# Nanobody substitutions against tubulin-specific chaperone A

The target was tubulin-specific chaperone A from Trebouxiaceae, possibly a single domain of the protein. Its binding site was a helical surface where alanines and larger hydrophobic side chains lay among charged ones.

Target sequence: MADQEIRQVKIKTGSVRRLAKELALYEKEREAEQAKVDRLKADGAEIHDLKHAENVLAEASMMIPDTRQRLQAALGDLKYLVAEVEDNPDVIASEEFAAAKAIIAEMEPLFQ

Starting nanobody (VHH): EVQLVESGGGLVQAGGSLRLSCVASGITEDMFLMAWYRQPPGNERDWVATIMAGRITYADSVKGRFTVSRDNAKNTLYLQMNSLEPEDTATYYCWDLMHDIWGQGTLVTVSS

Computed backbone of the complex, before any changes:
């Protein structure tokens, strides 16, 4: 049924978008924490401050591979769904299908 | 409240250049997850380019001709468009994926 297929396309598109946001946040945090660690080293900071900053950097760095893998899986799931429904005229005419195609095009370069 | 305002569109001859601006207001963090989309007359909105933290990706149709840059001090995202073709005629939108907010769009017309 087209309404159910359109709803599933919207849900899976949302999952890809949510995971892309999470990945971007972790990457931004890692960049900021790397800069902080670099400054503390350059300034000769006390060992406790440097260790704390290095722990935060390590945590942010560890989250990126897991989030990236989840995004890749969600993208694959959306691509599979899009392929399953692409012969239904009511679905392919929908704004939800267009948004799914767009987010697929946007996210695929991250995994090539 | 977060708002995005695009500017810099206009009429240009094929082979010409334009620089689009997207100014964000109400944002206190860096513009680190943003995209450019375009909507040709009578067509769907197409992905153009995305900035995700420190990484920039481009659609194949614009790669090598378009360049994204960012000035965080001005909360501004730029799209430099060179070697414009009539097929680049569209309304160009910026999208803040983090807040799910679109700008109003700026029209670019490329004449042959």
């Amino acid at each position: 049924m087209a309404d159910q297929e359109i709803r599933q396309v919207k849900i899976k598109t949302g999952s890809v978008r949510r995971l892309a946001k999470e990945l971007a946040l972790y990457e931004k945090e890692r960049e900021a924490e790397q800069a902080k660690v670099d400054r503390l080293k350059a300034d000769g900071a006390e060992i406790h401050d440097l260790k704390h900053a290095e722990n935060v950097l390590a945590e942010a760095s560890m989250m990126i591979p897991d989030t990236r893998q989840r995004l890749q899986a969600a993208l694959g799931d959306l691509k599979y769904l899009v392929a399953e429904v692409e012969d239904n005229p009511d679905v392919i005419a929908s704004e939800e299908f267009a948004a799914a195609k767009a987010i697929i095009a946007e996210m695929e370069p991250l995994f090539q | 409240e977060v708002q995005l305002v695009e500017s810099g569109g206009g009429l240009v001859q094929a082979g010409g250049s334009l620089r689009l601006s997207c100014v964000a207001s109400g944002i206190t963090e860096d513009m680190f997850l943003m995209a450019w989309y375009r909507q040709p007359p009578g067509n769907e909105r197409d992905w153009v380019a995305t900035i995700m933290a420190g990484r920039i990706t481009y659609a194949d149709s614009v790669k090598g001709r378009f360049t994204v840059s960012r000035d965080n001090a001005k909360n501004t995202l730029y799209l430099q468009m060179n070697s414009l073709e009539p097929e680049d005629t569209a309304t160009y939108y910026c999208w803040d994926l983090m807040h799910d907010i679109w700008g109003q769009g700026t029209l670019v017309t490329v004449s042959s």

All structures and binding changes were computed rather than measured. Numbering runs sequentially along each chain, without an antibody scheme. The site spanned target Arg17 to Glu31 and Ala102 to Leu110. Each nanobody mutant was made from, and compared with, the baseline, meaning the best design up to that point.

## M52L and M98K

Binder Met52 in CDR2 lay against target Ala20, Leu23, Ala24 and Leu110, and Met98 in CDR3 against target Lys21 and Leu25. The predicted verdict on the pair was strongly destabilizing for binding, and the baseline stood. No reliable pose emerged. Branched leucine may have fitted poorly, or the new lysine may have been repelled by target Lys21.

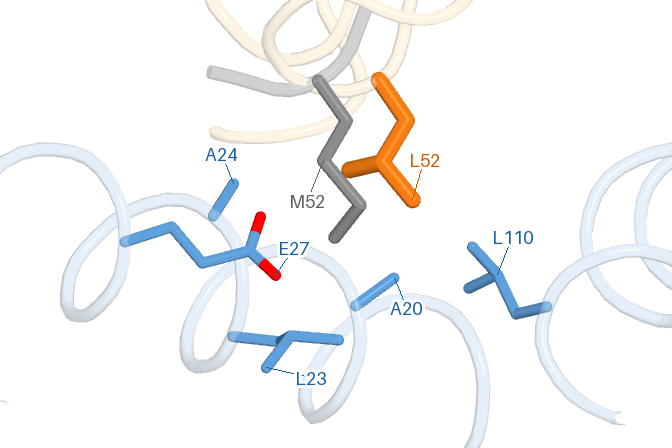
M52L, with the old side chain in gray, the new one in orange, and target Ala20, Leu23, Ala24 and Leu110 in blue. Dashes in these pictures mark polar contacts in a single prediction; the description keeps to bonds found in a majority of the models.

## F32Y and L33N

In the binder's CDR1, Phe32 touched target Ala24, Leu25 and Lys28, while Leu33 touched target Lys21 and Ala24. These substitutions made for a much worse predicted binder and were dropped. The mutant could not be placed with confidence. Both changes added polar groups, which may have been costly to bury near target Ala24.

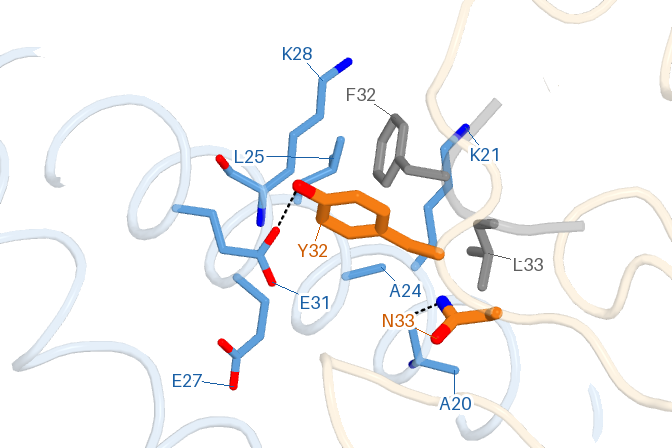
F32Y and L33N beside target Lys21, Ala24, Leu25 and Lys28.

## F32A, T57I and M98N

Binder Phe32 and Met98 shared target Leu25, and Thr57 in CDR2 rested on target Pro109. Taken together, the substitutions appeared in the model to disfavor binding heavily, and none was kept. The pose was uncertain, but shortening both side chains around Leu25 plausibly removed useful hydrophobic cover.

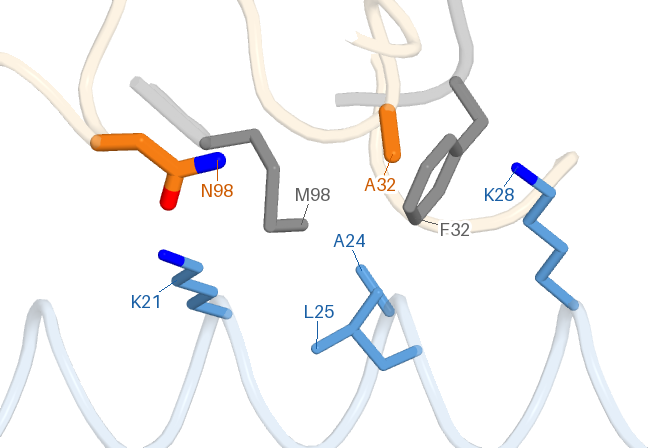
F32A and M98N with target Lys21, Leu25 and Lys28.

## R55A and L97D

Binder Arg55 in CDR2 touched target Leu110 and sat near the like charge of target Arg68. Leu97 in CDR3 leaned on target Arg17. All told, the mutant was predicted to bind far more weakly and was set aside. With no dependable pose, one possible explanation was the cost of putting a carboxylate where leucine had packed.

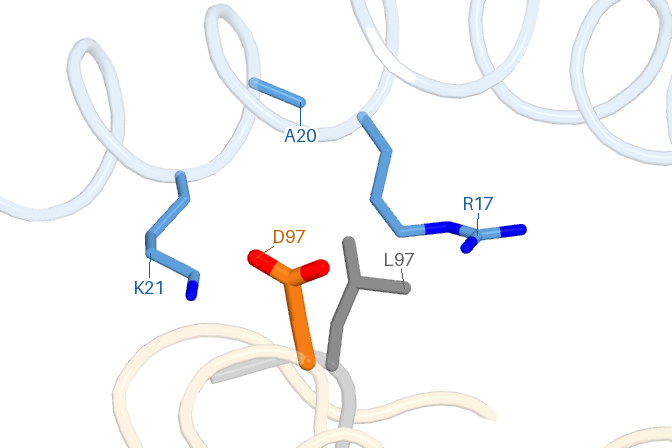
L97D laid onto the baseline pose, near target Arg17, Ala20 and Lys21.

## A53S, L97F and D100N

Binder Ala53 in CDR2 met target Glu27, Leu97 met target Arg17, and Asp100 in CDR3 had no consistent partner. The computed verdict was severely destabilizing for binding, so the starting design remained the baseline. The complex was too uncertain for contacts to explain the loss.

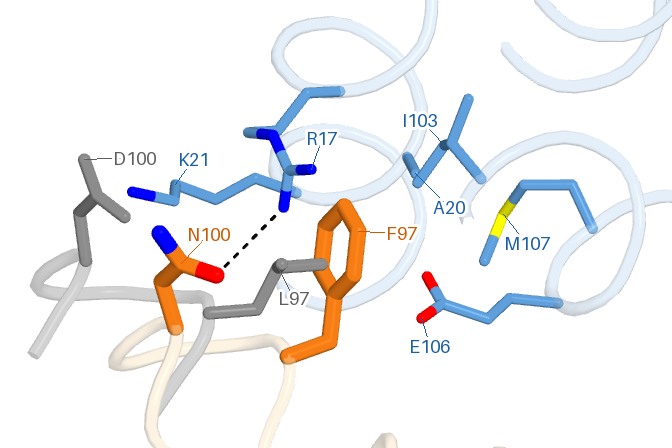
L97F and D100N with target Arg17, Lys21, Ile103 and Glu106.

## A53V and R55T

Binder Ala53 touched only target Glu27, while Arg55 lay on target Leu110, close to target Arg68. The pair made for a better predicted binder and became the baseline.

Val53 reached target Ala24, Glu27, Lys28 and Glu31. Thr55 made no lasting contact, and binder Leu97 eased away from target Arg17. Fuller packing by valine, relief of repulsion between the arginines, or both could have accounted for the gain.

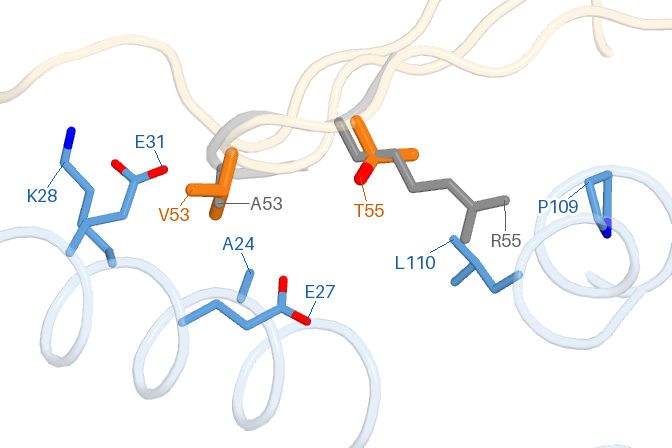
A53V and R55T with target Ala24, Glu27, Lys28, Glu31 and Leu110.

## L33Y and T50G

Binder Leu33 sat against target Lys21 and Ala24, and Thr50 in CDR2 hydrogen-bonded to target Glu106. As a pair, the substitutions were predicted to disfavor binding sharply and were discarded. No trustworthy pose resulted. Tyrosine may have crowded the helix, or glycine may have loosened the strand leading into CDR2.

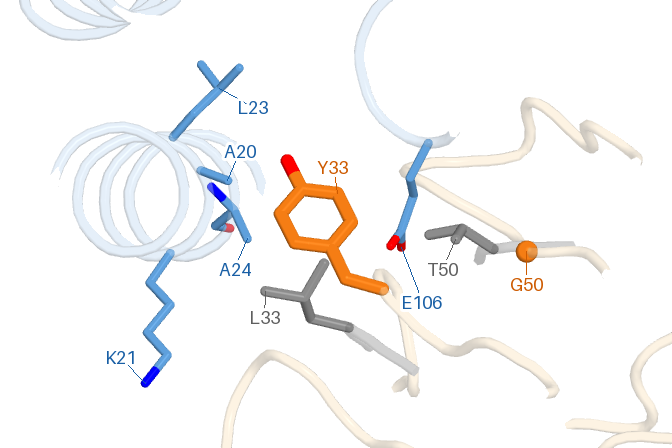
L33Y and T50G near target Lys21, Ala24 and Glu106.

## F32D, L33N and L97Y

Binder Phe32 and Leu33 together covered target Lys21, Ala24, Leu25 and Lys28, whereas Leu97 only grazed target Lys21, Glu106 and Met107. Overall, the mutant was expected to bind more weakly, and the baseline was retained.

Tyr97 hydrogen-bonded to target Glu106 and touched Met107. However, Asp32 lost the ring's packing and approached the like charge of target Glu31, and Asn33 held only target Ala24. Contacts with target Leu23, Ala102 and Pro109 also fell away. These losses probably outweighed the new bond.

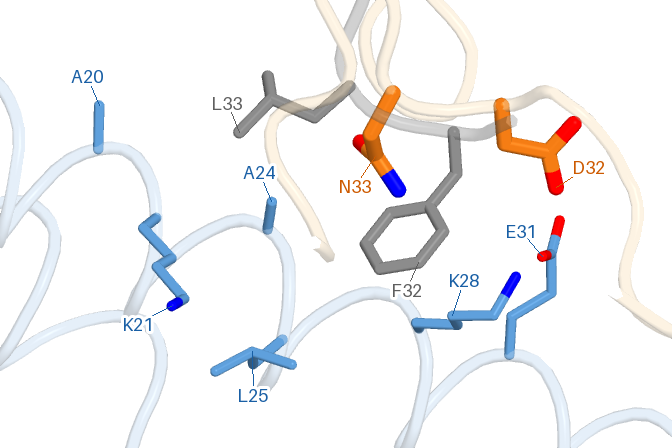
F32D and L33N with target Ala24, Leu25, Lys28 and Glu31.

## F32L and D100E

Binder Phe32 lay across target Ala24, Leu25 and Lys28, and Asp100 still lacked a steady partner. The predicted verdict was stabilizing for binding, and both substitutions joined the baseline.

Glu100 formed salt bridges with target Arg17 and Lys21, while Leu32 kept only target Lys28. Binder Leu97 regained target Arg17, Leu33 shifted from target Lys21 to Ala20, and Thr50 lost its bond to target Glu106. Glutamate's extra methylene likely brought its charge within reach of the basic pair, though neither substitution was tested alone.

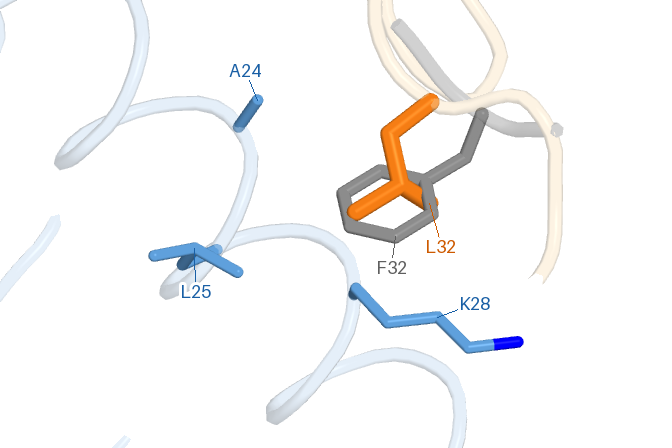
F32L beside target Ala24, Leu25 and Lys28.

## L33G and T50Y

Binder Leu33 now rested on target Ala20 and Ala24, and Thr50 only brushed target Glu106. The changes made for a far poorer binder in the prediction and were not kept. No clear pose was found. Glycine may have left a gap, or tyrosine may have been too large for position 50.

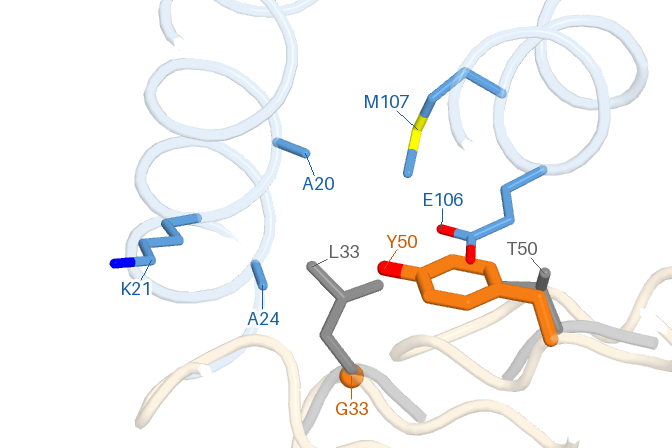
L33G and T50Y with target Ala20, Ala24 and Glu106.

## L32I, V53I and L97K

Binder Leu32 touched target Lys28, Val53 touched target Ala24 and Glu27, and Leu97 touched target Arg17 and Ile103. Taken as a set, the substitutions appeared to disfavor modelled binding strongly, leaving the baseline in place.

Both isoleucines packed against the helix, and Lys97 formed a salt bridge with target Glu106. However, the leucine's packing at 97 was gone, and binder Glu100 lost its bridge to target Arg17. The new ion pair may have been poor compensation.

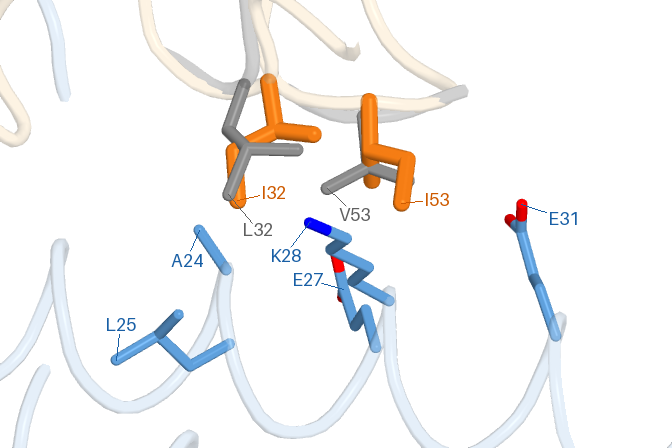
V53I and L32I with target Ala24, Leu25, Glu27 and Lys28.

## L32V, L33I and T57S

Binder Leu32 contacted target Lys28, Leu33 target Ala20 and Ala24, and Thr57 target Pro109. On balance, the mutant was computed to bind more weakly and was dropped.

The new side chains kept those partners, and hydrogen bonds appeared elsewhere. However, binder Asp30 lost a salt bridge to target Lys28, Val53 left target Ala24, and Glu100 stopped packing against target Lys21. These indirect shifts may have caused the decline.

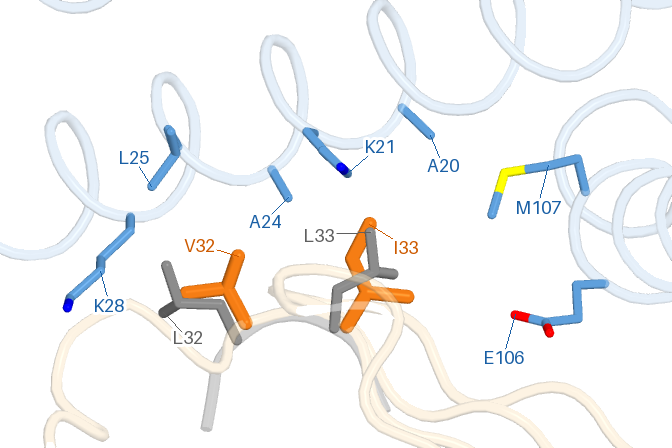
L33I and L32V near target Ala20, Ala24 and Lys28.

## L33F and V53A

Binder Leu33 lay on target Ala20 and Ala24, and Val53 on target Ala24 and Glu27. The modelled verdict was strongly destabilizing for binding, and the baseline held.

Phe33 added target Met107, but Ala53 retained only target Glu27, and binder Asp30 lost its bridge to target Lys28. The result fitted a packing role for valine at 53, although the bulkier ring at 33 could also have been responsible.

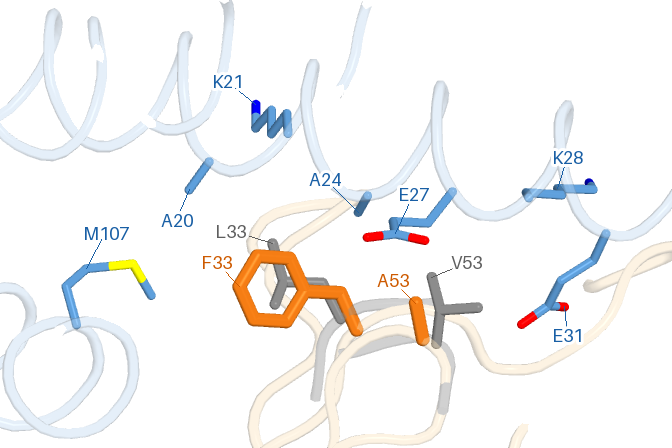
L33F and V53A with target Ala20, Ala24, Glu27 and Met107.

## D30A, L33V and L97R

Binder Asp30 in CDR1 paired with target Lys28, Leu33 touched target Ala20 and Ala24, and Leu97 touched target Arg17 and Ile103. The combination made for a much worse predicted binder and was abandoned. Its placement was unreliable. Removing the salt bridge or putting arginine beside target Arg17 could each have hurt.

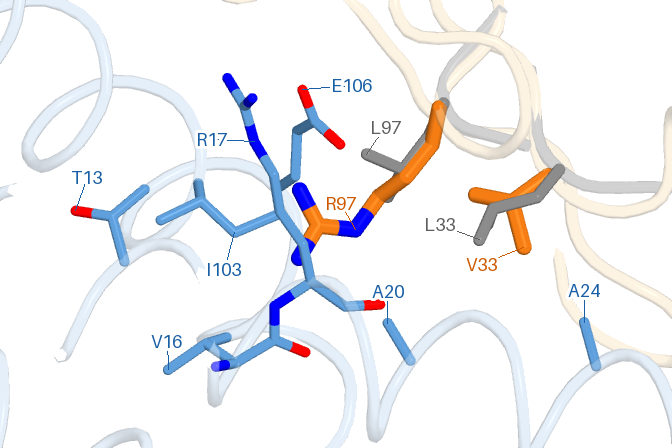
L97R and L33V laid onto the baseline pose, with target Arg17, Ala20, Ala24 and Ile103.

## L33D, T50E and L97M

Binder Leu33 covered target Ala20 and Ala24, Thr50 skimmed target Glu106, and Leu97 met target Arg17 and Ile103. Together, the substitutions were computed to disfavor binding greatly, and none was carried forward. No convincing pose emerged. Likely liabilities were an aspartate facing nonpolar alanines and a glutamate next to target Glu106.

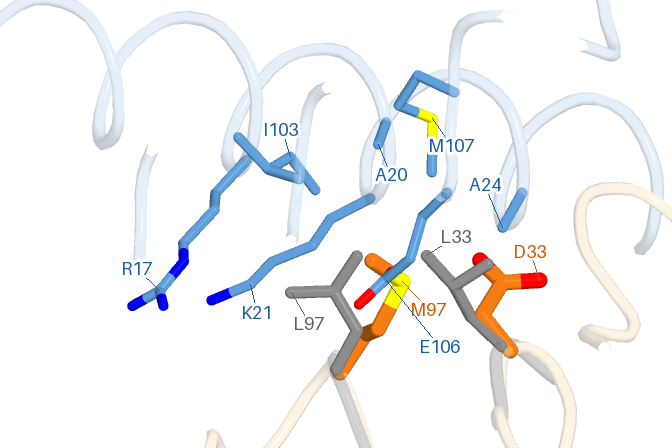
L97M and L33D laid onto the baseline pose, with target Arg17, Ala20, Ala24 and Ile103.

## D30T and T50Y

Binder Asp30 formed a salt bridge with target Lys28, and Thr50 lay just within reach of target Glu106. All told, the mutant was expected to bind far more weakly and was discarded. Its pose was unresolved, as with the earlier T50Y mutant, which suggested limited room at 50 without excluding a cost from the missing charge.

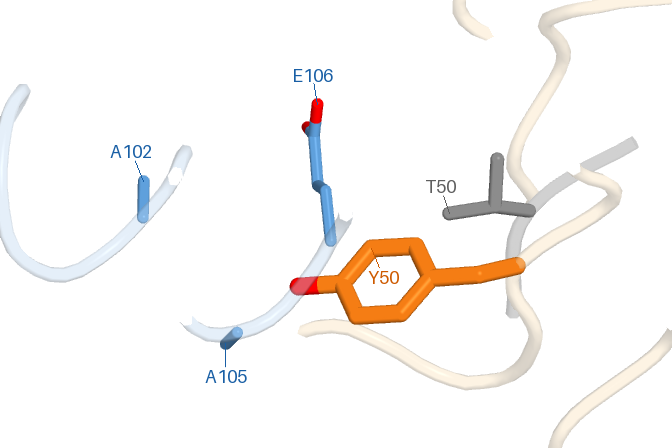
T50Y beside target Ala102, Ala105 and Glu106.

## L33V, M52F and G54S

Binder Leu33 touched target Ala20 and Ala24, and Met52 lay among target Leu23, Ala24, Met107 and Leu110. Gly54 in CDR2 had no regular contact. The predicted verdict was stabilizing for binding, and the mutant became the baseline.

Phe52 kept methionine's partners and added target Ala20, while Val33 made only glancing contact. Ser54 hydrogen-bonded to target Glu31. Binder Leu32 also gained target Ala24 and Leu25, and Ala35 met target Glu106. The smaller valine may have made room for the ring, but the contributions were not separated.

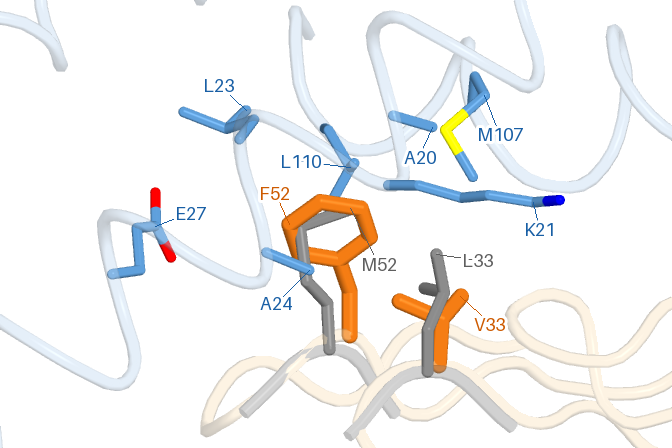
M52F and L33V with target Ala20, Leu23, Ala24, Met107 and Leu110.

## A35Y, S54H and L97I

Binder Ala35 in CDR1 touched target Glu106, Ser54 bonded to target Glu31, and Leu97 touched target Arg17 and Ile103. These substitutions made for a far worse modelled binder and were not adopted.

Tyr35 and His54 kept their predecessors' partners, but Ile97 lost target Ile103. In the binder's framework, Tyr37 lost target Ala102 and Trp47 lost target Ala105. The bulk at 35 may have pushed the framework off that helix.

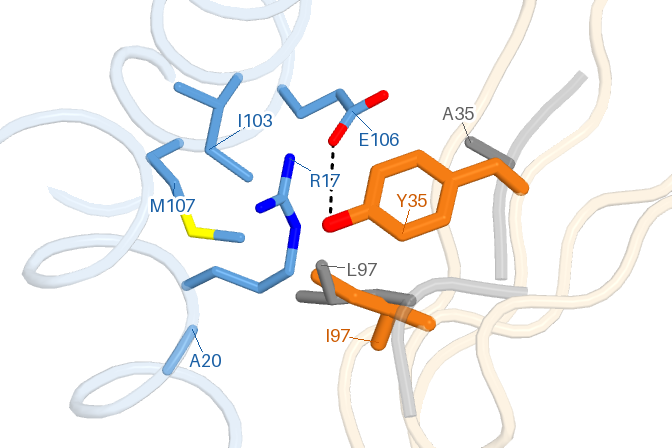
L97I and A35Y with target Arg17, Ile103 and Glu106.

## F52V and L97D

Binder Phe52 spanned target Ala20, Leu23, Ala24, Met107 and Leu110, and Leu97 lay against target Arg17 and Ile103. Taken together, the changes appeared to disfavor predicted binding heavily, and the baseline stood.

The nanobody adopted a different pose. Val52 touched target Tyr26, Val56 and Glu59, while Asp97 paired with target Lys36 near the like charges of target Glu29 and Glu33. Weakening both hydrophobic anchors probably cost it the original site.

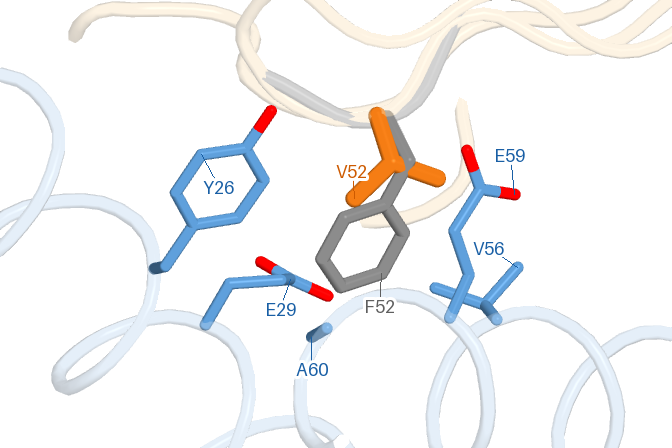
F52V, with the baseline binder laid onto the mutant's pose, near target Tyr26, Val56 and Glu59.

## The final design and the target's preferences

The best design carried F32L, L33V, M52F, A53V, G54S, R55T and D100E. It was predicted to bind far better than the start, with a confidently modelled interface.

Final nanobody: EVQLVESGGGLVQAGGSLRLSCVASGITEDMLVMAWYRQPPGNERDWVATIFVSTITYADSVKGRFTVSRDNAKNTLYLQMNSLEPEDTATYYCWDLMHEIWGQGTLVTVSS

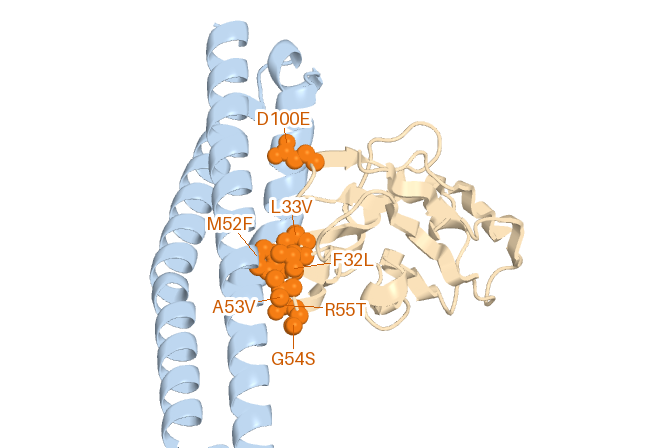
The whole final complex, with the target in pale blue, the binder in pale orange and side chains that differ from the start as orange spheres.

Because substitutions always came in groups, preferences at single positions remained inferences. The predictions favored a hydrophobic center, with binder Phe52 across target Ala20, Leu23, Ala24, Met107 and Leu110. Binder Leu32, Val53 and Met98 packed along the helix bearing target Ala24, and Leu97 lay against target Arg17 and Ile103. Binder Tyr37, Trp47 and Thr57 covered the stretch from target Ala102 to Pro109, and Tyr37 and Trp95 hydrogen-bonded to target Glu106.

Around that center, the predictions favored complementary polar groups: glutamate at 100 for target Arg17 and Lys21, serine at 54 for target Glu31, and an uncharged residue at 55. They also favored a modest aliphatic side chain at 33 and small residues at 35 and 50, here alanine and threonine. The combinations they disfavored were those that put polar residues at 32 or 33, put rings at 33, 35 or 50, or replaced binder Asp30, Leu97 or Met98.